# Antibody contacts on a Tychonema PemK/MazF family toxin

The site on this type II toxin-antitoxin system PemK/MazF family toxin, from an unclassified Tychonema, poses a mixed chemical problem. Its strands offer hydrophobic side chains and exposed backbone, with acidic and basic residues close by. An antibody Fv has to cover the nonpolar surface while finding partners for polar groups and keeping like charges apart.

Target sequence: MTLNSKRGEIWLVQLDPTRGQEIQKTRPAVIISSEMLSSIPMRIIIPVAKWQPKFQNRPFMIPIQRTEENGLDTDSVGNILQIRSVASERFVKCLG

Starting Fv: VH: EVQLVESGGGLIQPGGSLRLSCAASGLTVSSVEMSWVRQAPGKGLEWVSVIYGRGRIFYADSVKGRFTISRDNSKNTLYLQMNSLRAEDTAVYYCARLPPRGLSWGQGTLVTVSS VL: DIQMTQSPSSLSASVGDRVTITCQASQDIDKYLNWYQQKPGKAPKLLIYDASSLYTGVPSRFSGSGSGTDFTFTISSLQPEDIATYYCQQNLTNPTTFGQGTRLEIK

Computed backbone of the complex, before any changes:
């Protein structure tokens, strides 16, 4: 199934295999690249994690508020240190 | 309290068309993820289609090109337009909100496709 | 698509028995698995989400365990009102898919 993810959507993304400190497993991620930029089936994503108090003053942890539309269970953060270009086949489920 | 009420089911010949409705209360259909799930008599559950709050739509391969999910915000109602119906589409059709975002199912409406 | 296979397809047990139903995914779905109860003529009800988390208001005799491809649903002491068909559902991918169901009867 070709799922055609789009900029601004949040998806579950299969991140494995990984190396080092890269976030692994299947995680929510927000798509920041436009699906219209090229015919190449790649997207740039920011992985999403649940908000924690220790993130409050970390500049690379960008708040993402839970909304009815975006598919997040709870208020979250985007970890821009983990920005990654991924193949479209890694997108497994649209969340919002 | 969220309530979902399906209607529009009935008996139809193969090749025919029906439109199912799901009237909602306790939520705003245009803002939330909504799904259609069907269950053939005596069989298991099969996901049919989803519309997300932002308007993205996906279909099961078995219904692509024949079924269309939509919504009417002024009536707070979800729809499933079913065209080119086949005997294997015979099922109870539920509108539902599925985990993690929702936990509501309607009572279902029966569609029977038979000559 | 991820196929979900439940075992057994049906079973009979006595009130008070421990009941176990299994669900196997065709590929690793981590913990993205839900369990539903469906009584005749009714819509399904969610019992367990994320493999092992009990949904609000669900009696504690219901439990779930597992991750990856092998999952187990347990009723610790069967009650008469537990007569139903039980379904697992993987929620890792589009499309979401359900097991074929397990019909539970009381002897």

All structures and changes in binding described here come from prediction, not experiment. Antibody residues carry HC (heavy chain) or LC (light chain), and unprefixed residues belong to the target. Numbering is sequential along each chain, not an antibody scheme. Each step is compared with the parent sequence, the best design up to that point.

## The CDR3 loops and the strand around Cys94

Step 1, HC G102N, leaves predicted binding about the same, and the parent sequence stays. Neither glycine nor asparagine at this CDR-H3 position keeps in contact with the target. A salt bridge appears between HC Arg97 and Glu68, without evident benefit.

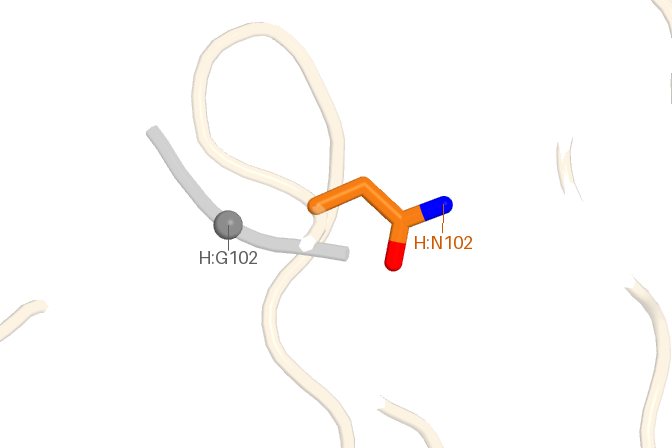
HC G102N, with no target residue near enough to draw; close-ups show old side chains in gray, new ones in orange and target residues in blue. In every panel, a dashed line is a polar contact in that particular model; a bond that most other predictions lack is treated as absent in the text.

In step 2, LC N94Y/P95V is a poorer predicted binder and is dropped. In the parent's CDR-L3, LC Asn94 hydrogen-bonds to the backbone of Val92 and Cys94 and rests against Met1 and Lys93, while LC Pro95 touches Met1. The variant cannot be placed reliably. Backbone pairing needs precise geometry, which either a bulky ring or the loss of proline's rigidity could disturb.

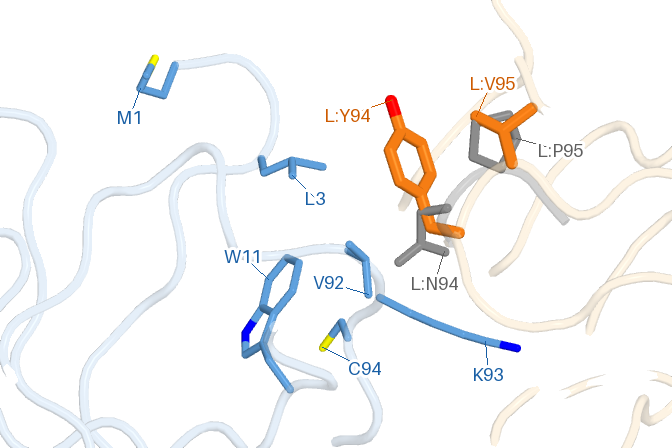
LC N94Y/P95V beside target Met1, Trp11, Val92, Lys93 and Cys94.

Step 3 combines HC Y52Q with LC T96S, and predicted binding hardly moves, so neither is kept. In CDR-H2, HC Gln52 retains the tyrosine's hydrogen bond to the Cys94 backbone but loses its packing on Cys94 and Leu95. LC Ser96 gives up a faint contact with Lys93. New contacts elsewhere, including HC Arg56 against Cys94, may compensate.

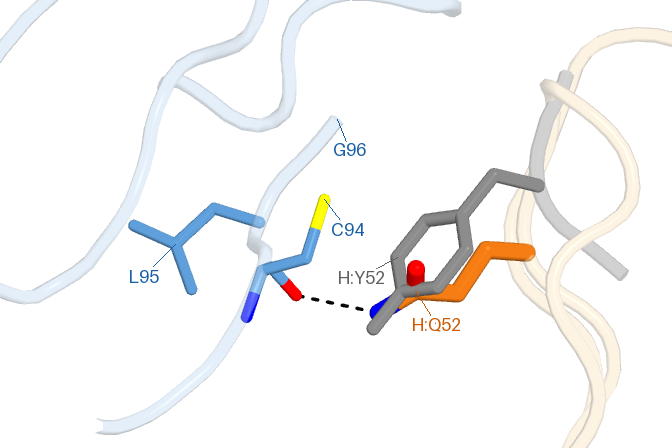
HC Y52Q beside target Cys94, Leu95 and Gly96.

## CDR-H2 and the light-chain patch at Leu12 and Thr26

Step 4, LC Y32F, gives a poorer predicted binder and is set aside. The CDR-L1 tyrosine lies against Leu12, and the phenylalanine variant has no dependable pose. Only a hydroxyl is removed, and the parent's nonpolar contact does not explain the loss.

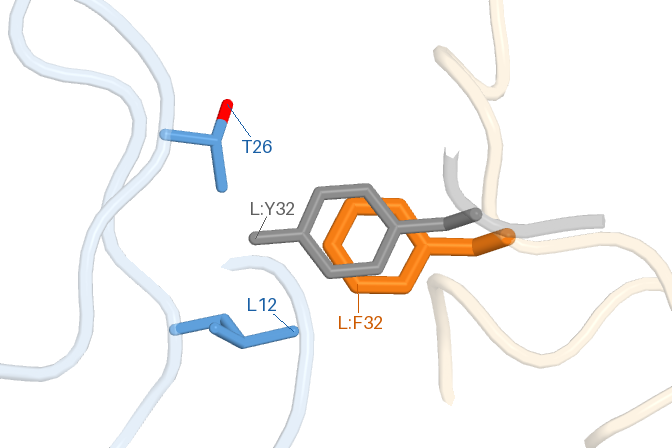
LC Y32F near target Leu12 and Thr26.

HC R56Y, in step 5, is a much poorer predicted binder, so the parent sequence stands. HC Arg56 in CDR-H2 forms a salt bridge with Glu9 and a hydrogen bond to the Asn4 backbone, though it also lies against the like-charged Lys6. The variant's placement is uncertain. Tyrosine cannot supply the salt bridge, which probably outweighs any relief from repulsion.

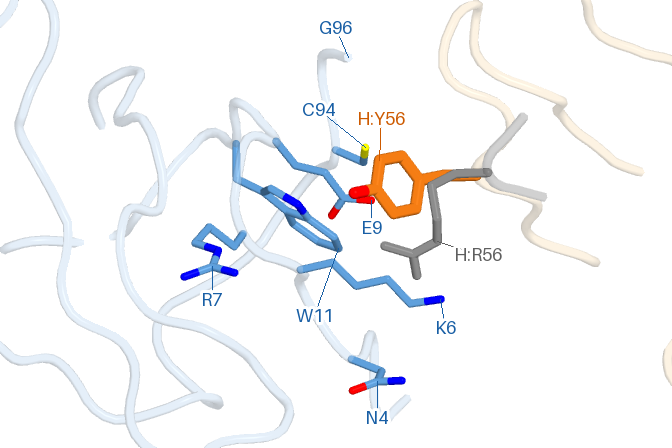
HC R56Y laid onto the parent's pose, near target Asn4, Lys6, Glu9 and Trp11.

With LC L92Q in step 6, predicted binding is essentially unchanged, and the swap is not kept. The CDR-L3 leucine sits against Thr26 and Val92, whereas glutamine only brushes these and their neighbors. The contacts of HC Pro100 with Asp73 and of LC Asn94 with the Cys94 backbone also lapse. Leucine's packing seems dispensable.

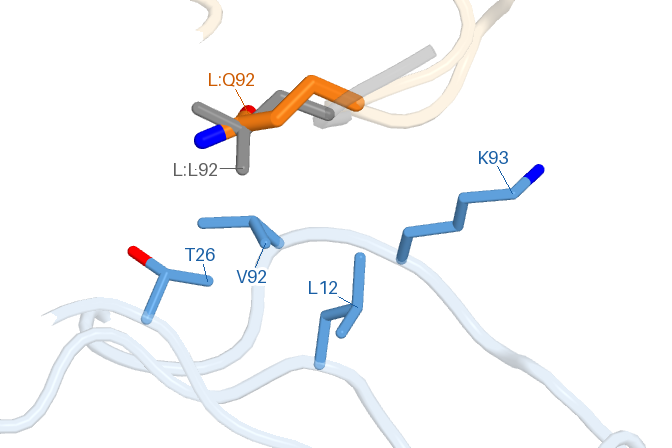
LC L92Q among target Leu12, Thr26, Val92 and Lys93.

Step 7, HC F58D/R101G, yields a poorer predicted binder and is discarded. HC Phe58 in CDR-H2 covers Leu3, Trp11 and Cys94, while HC Arg101 in CDR-H3 hydrogen-bonds to the backbone of Thr67, Glu68 and Leu72. No reliable complex emerges. A charge on a hydrophobic patch and the removal of a hydrogen-bond donor are both plausible causes, and this step cannot separate them.

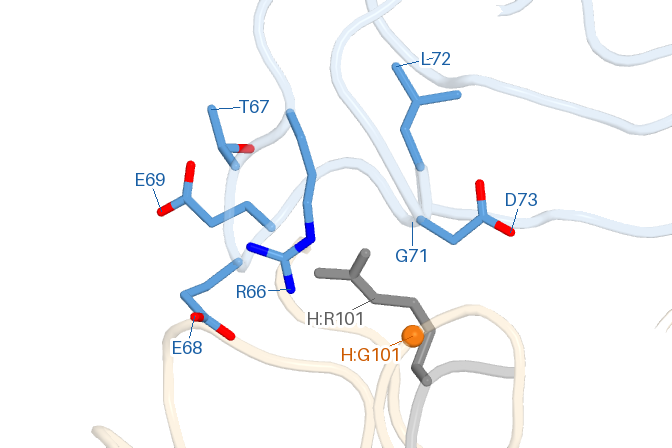
HC R101G beside the target loop from Arg66 to Asp73.

In step 8, HC Y52W/R56H is a far poorer predicted binder and goes no further. The variant has no trustworthy pose. Histidine is shorter than arginine and mostly neutral, so it is unlikely to maintain the Glu9 salt bridge. Tryptophan may also crowd Cys94 and Leu95, but its effect is not isolated.

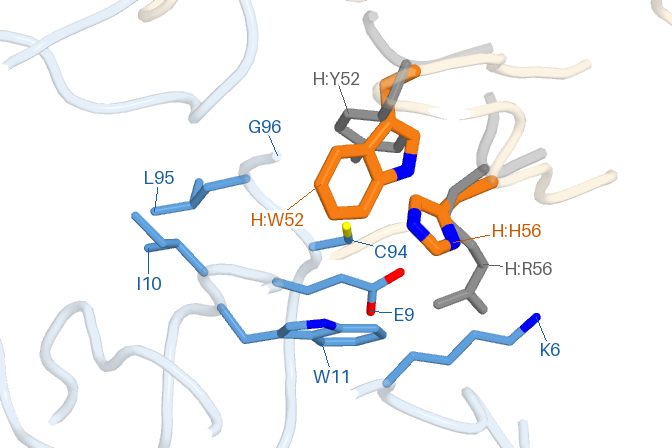
HC Y52W/R56H laid onto the parent's pose, near target Glu9, Trp11, Cys94 and Leu95.

Step 9, LC Y32S, is neither a better nor a poorer predicted binder, and the tyrosine stays. Serine loses the Leu12 contact and makes no lasting replacement, so the ring appears optional. Serine and tyrosine share a hydroxyl that phenylalanine lacks, but these contacts do not establish that as the reason for the difference.

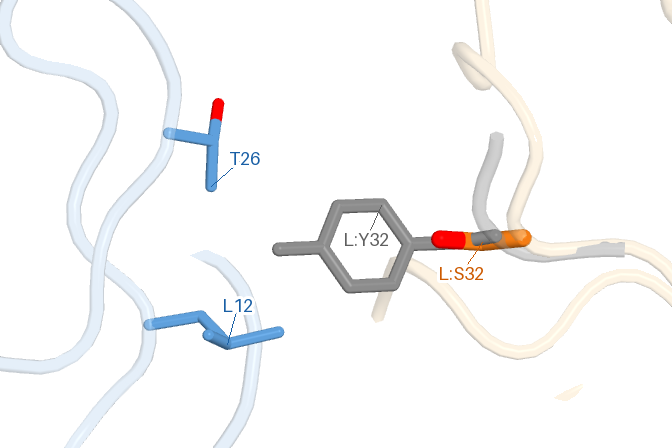
LC Y32S near target Leu12 and Thr26.

## The charged rim

HC S31H, in step 10, makes little difference to predicted binding and is not retained. The CDR-H1 serine only grazes Glu68 and Glu69. Histidine reaches far enough to hydrogen-bond with Glu69, and HC Arg97 pairs with Glu68. Such bonds may gain little when they compete with water.

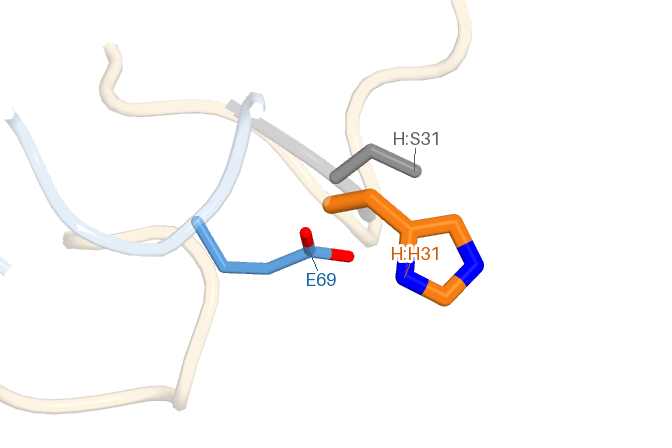
HC S31H beside target Glu69.

Step 11, HC R54S, produces a much poorer predicted binder and is rejected. HC Arg54 in CDR-H2 hydrogen-bonds to the Gly8 backbone and lies along Asn70, linking two stretches of the target. The serine variant cannot be positioned with confidence, and its side chain is probably too short to span that gap.

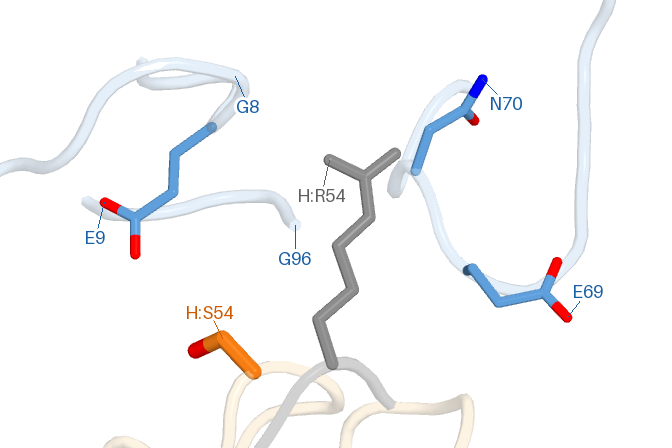
HC R54S near target Gly8, Glu9, Glu69 and Asn70.

For LC L92R in step 12, predicted binding stays level, and the parent sequence is unchanged. Arginine preserves the packing on Thr26 and Val92 and adds a hydrogen bond to Thr26, while LC Asn94 loses its bond to the Cys94 backbone. The position evidently accommodates a long, charged side chain without profiting from it.

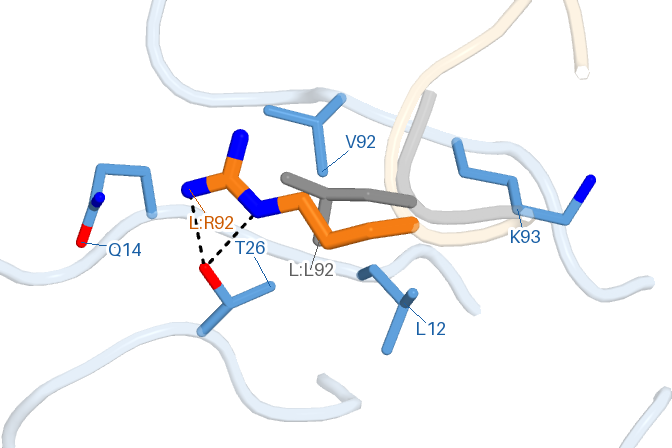
LC L92R among target Leu12, Gln14, Thr26, Val92 and Lys93.

Step 13 joins HC R56Y to LC L92K; the result is a far poorer predicted binder and is dropped. Its pose is unresolved. HC R56Y, which removes the partner of Glu9, is similarly damaging alone, so it could account for the loss. Little can be concluded about the lysine.

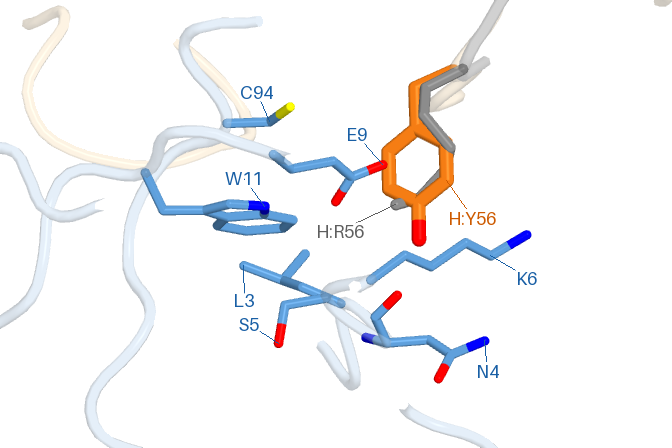
HC R56Y laid onto the parent's pose, near target Asn4, Lys6, Glu9 and Trp11.

In step 14, HC S31R/R56K is a better predicted binder and becomes the parent sequence. HC Arg31 turns serine's glancing contact into a salt bridge with Glu69. HC Lys56 keeps the Glu9 salt bridge and the Asn4 backbone bond, no longer crowds Lys6, and lies against Trp11 and Cys94. Elsewhere, HC Arg101 gains packing on Leu72 and LC Asn94 loses its Cys94 bond. Both swaps plausibly improve charge matching, but neither is tested alone.

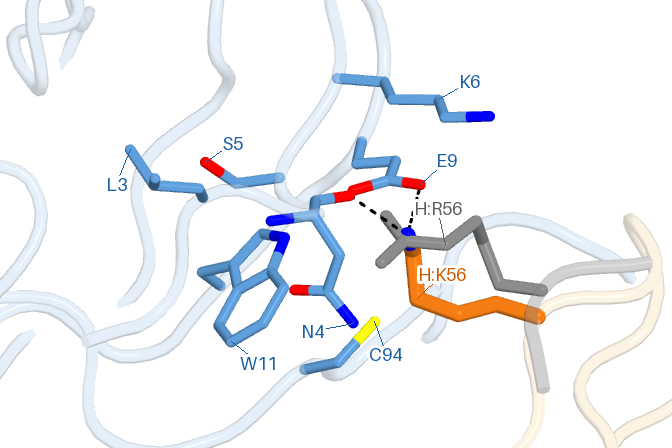
HC R56K among target Asn4, Lys6, Glu9, Trp11 and Cys94.

LC D30Y, in step 15, is a much poorer predicted binder than this new parent and is not kept. The CDR-L1 aspartate forms a salt bridge with Arg27, and with tyrosine no convincing pose is found. The likely cost is the missing negative charge beside Arg27 and Lys25, though the ring's bulk may contribute.

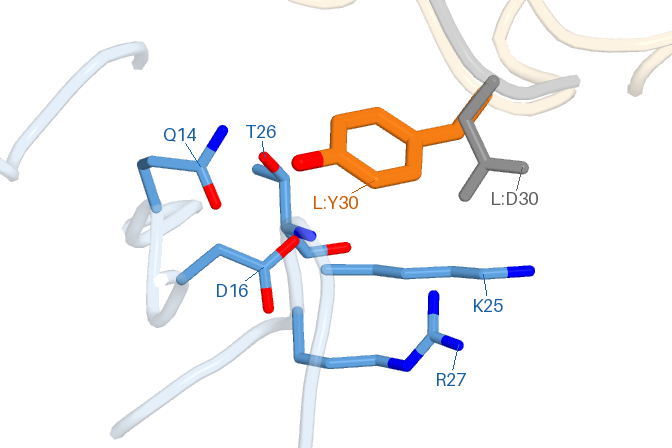
LC D30Y laid onto the parent's pose, near target Lys25, Thr26 and Arg27.

## Around Leu95, Asp73 and Thr26

Step 16, HC Y52H/P100N, gives a better predicted binder, and both swaps enter the parent sequence. HC His52 still packs against Cys94 and Leu95, but leaves Gly96 and moves its backbone hydrogen bond from Cys94 to Leu95. In CDR-H3, HC Asn100 adds a hydrogen bond to Asp73, which proline could only touch. HC Arg101 meanwhile loses its bonds to the Thr67 and Glu68 backbone. The smaller ring, the new donor or both may explain the gain.

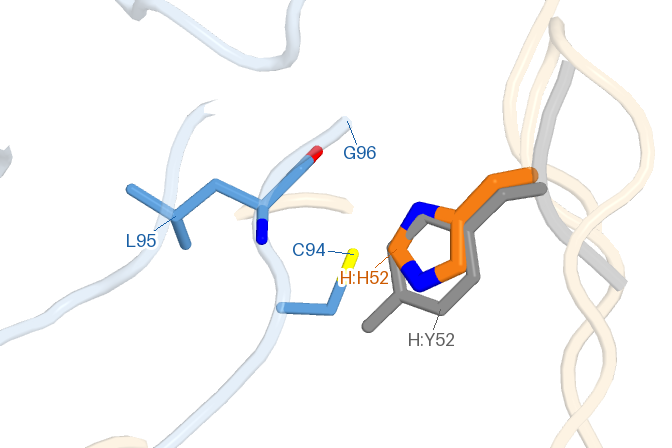
HC Y52H beside target Cys94, Leu95 and Gly96.

With HC P99R in step 17, predicted binding is about equal to the parent's, so proline remains. It has no persistent target contact, whereas arginine forms a salt bridge with Asp73 and a hydrogen bond to the Gly71 backbone. Lost packing between HC Phe58 and Trp11, or a looser CDR-H3, may offset these additions.

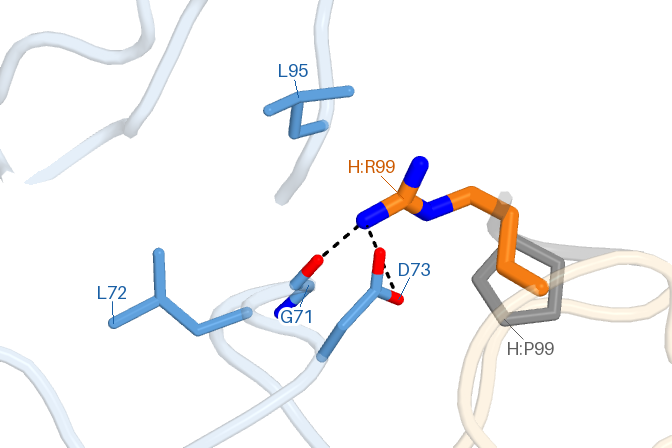
HC P99R near target Gly71, Leu72, Asp73 and Leu95.

Step 18, LC L92V, is a better predicted binder and is carried forward. Valine keeps the Thr26 contact but no longer reaches the target's Val92, and LC Asn94 stops packing against Lys93. The contacts do not explain the gain. A compact, branched side chain may suit the loop's shape better than leucine, glutamine or arginine.

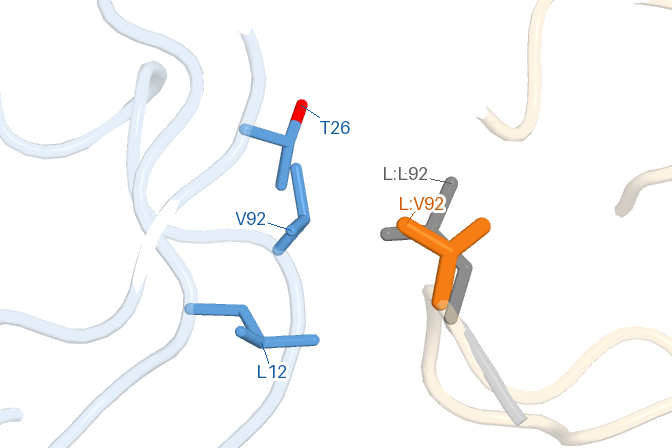
LC L92V near target Leu12, Thr26 and Val92.

## The whole interface

The best design carries HC S31R/Y52H/R56K/P100N and LC L92V. It is a far better predicted binder than the starting Fv, and its modelled interface is moderately confident.

Best design: VH: EVQLVESGGGLIQPGGSLRLSCAASGLTVSRVEMSWVRQAPGKGLEWVSVIHGRGKIFYADSVKGRFTISRDNSKNTLYLQMNSLRAEDTAVYYCARLPNRGLSWGQGTLVTVSS VL: DIQMTQSPSSLSASVGDRVTITCQASQDIDKYLNWYQQKPGKAPKLLIYDASSLYTGVPSRFSGSGSGTDFTFTISSLQPEDIATYYCQQNVTNPTTFGQGTRLEIK

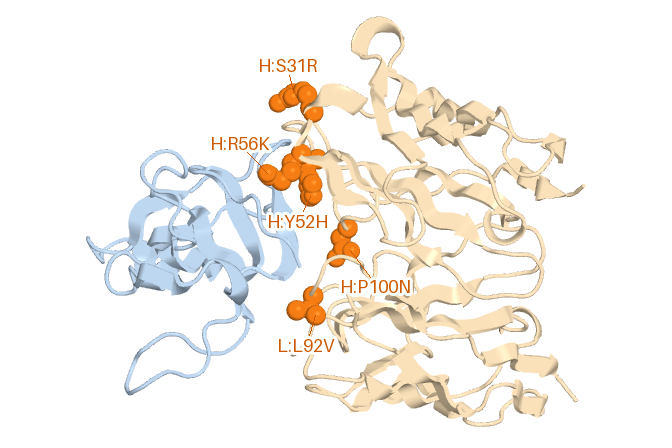
The final complex, with the target in pale blue, the binder in pale orange and side chains that differ from the start as orange spheres.

The predictions favor matched charges around the rim: a flexible cation at HC 56 for Glu9, aspartate at LC 30 for Arg27, and arginine at HC 54 for the Gly8 backbone and Asn70. Arginine at HC 31 for Glu69 is favored in combination with HC Lys56.

Along the strands, they favor HC His52 against Cys94 and Leu95, HC Phe58 over Trp11 and Cys94, and a compact valine at LC 92 against Thr26. LC Asn91 bonds to Lys93, and LC Asn94 pairs with the target's Val92 backbone. HC Arg101 reaches the Asp73 backbone. HC Asn100 arrives only together with HC His52, and neither residue's new hydrogen bond persists in the final model, so those bonds are tentative.

The predictions argue against tyrosine at HC 56 or LC 30, serine at HC 54 and phenylalanine at LC 32, as well as the pairs HC Y52W/R56H, HC F58D/R101G and LC N94Y/P95V. They favor preserving the existing salt bridges, while an extra polar contact does not by itself ensure a better predicted binder.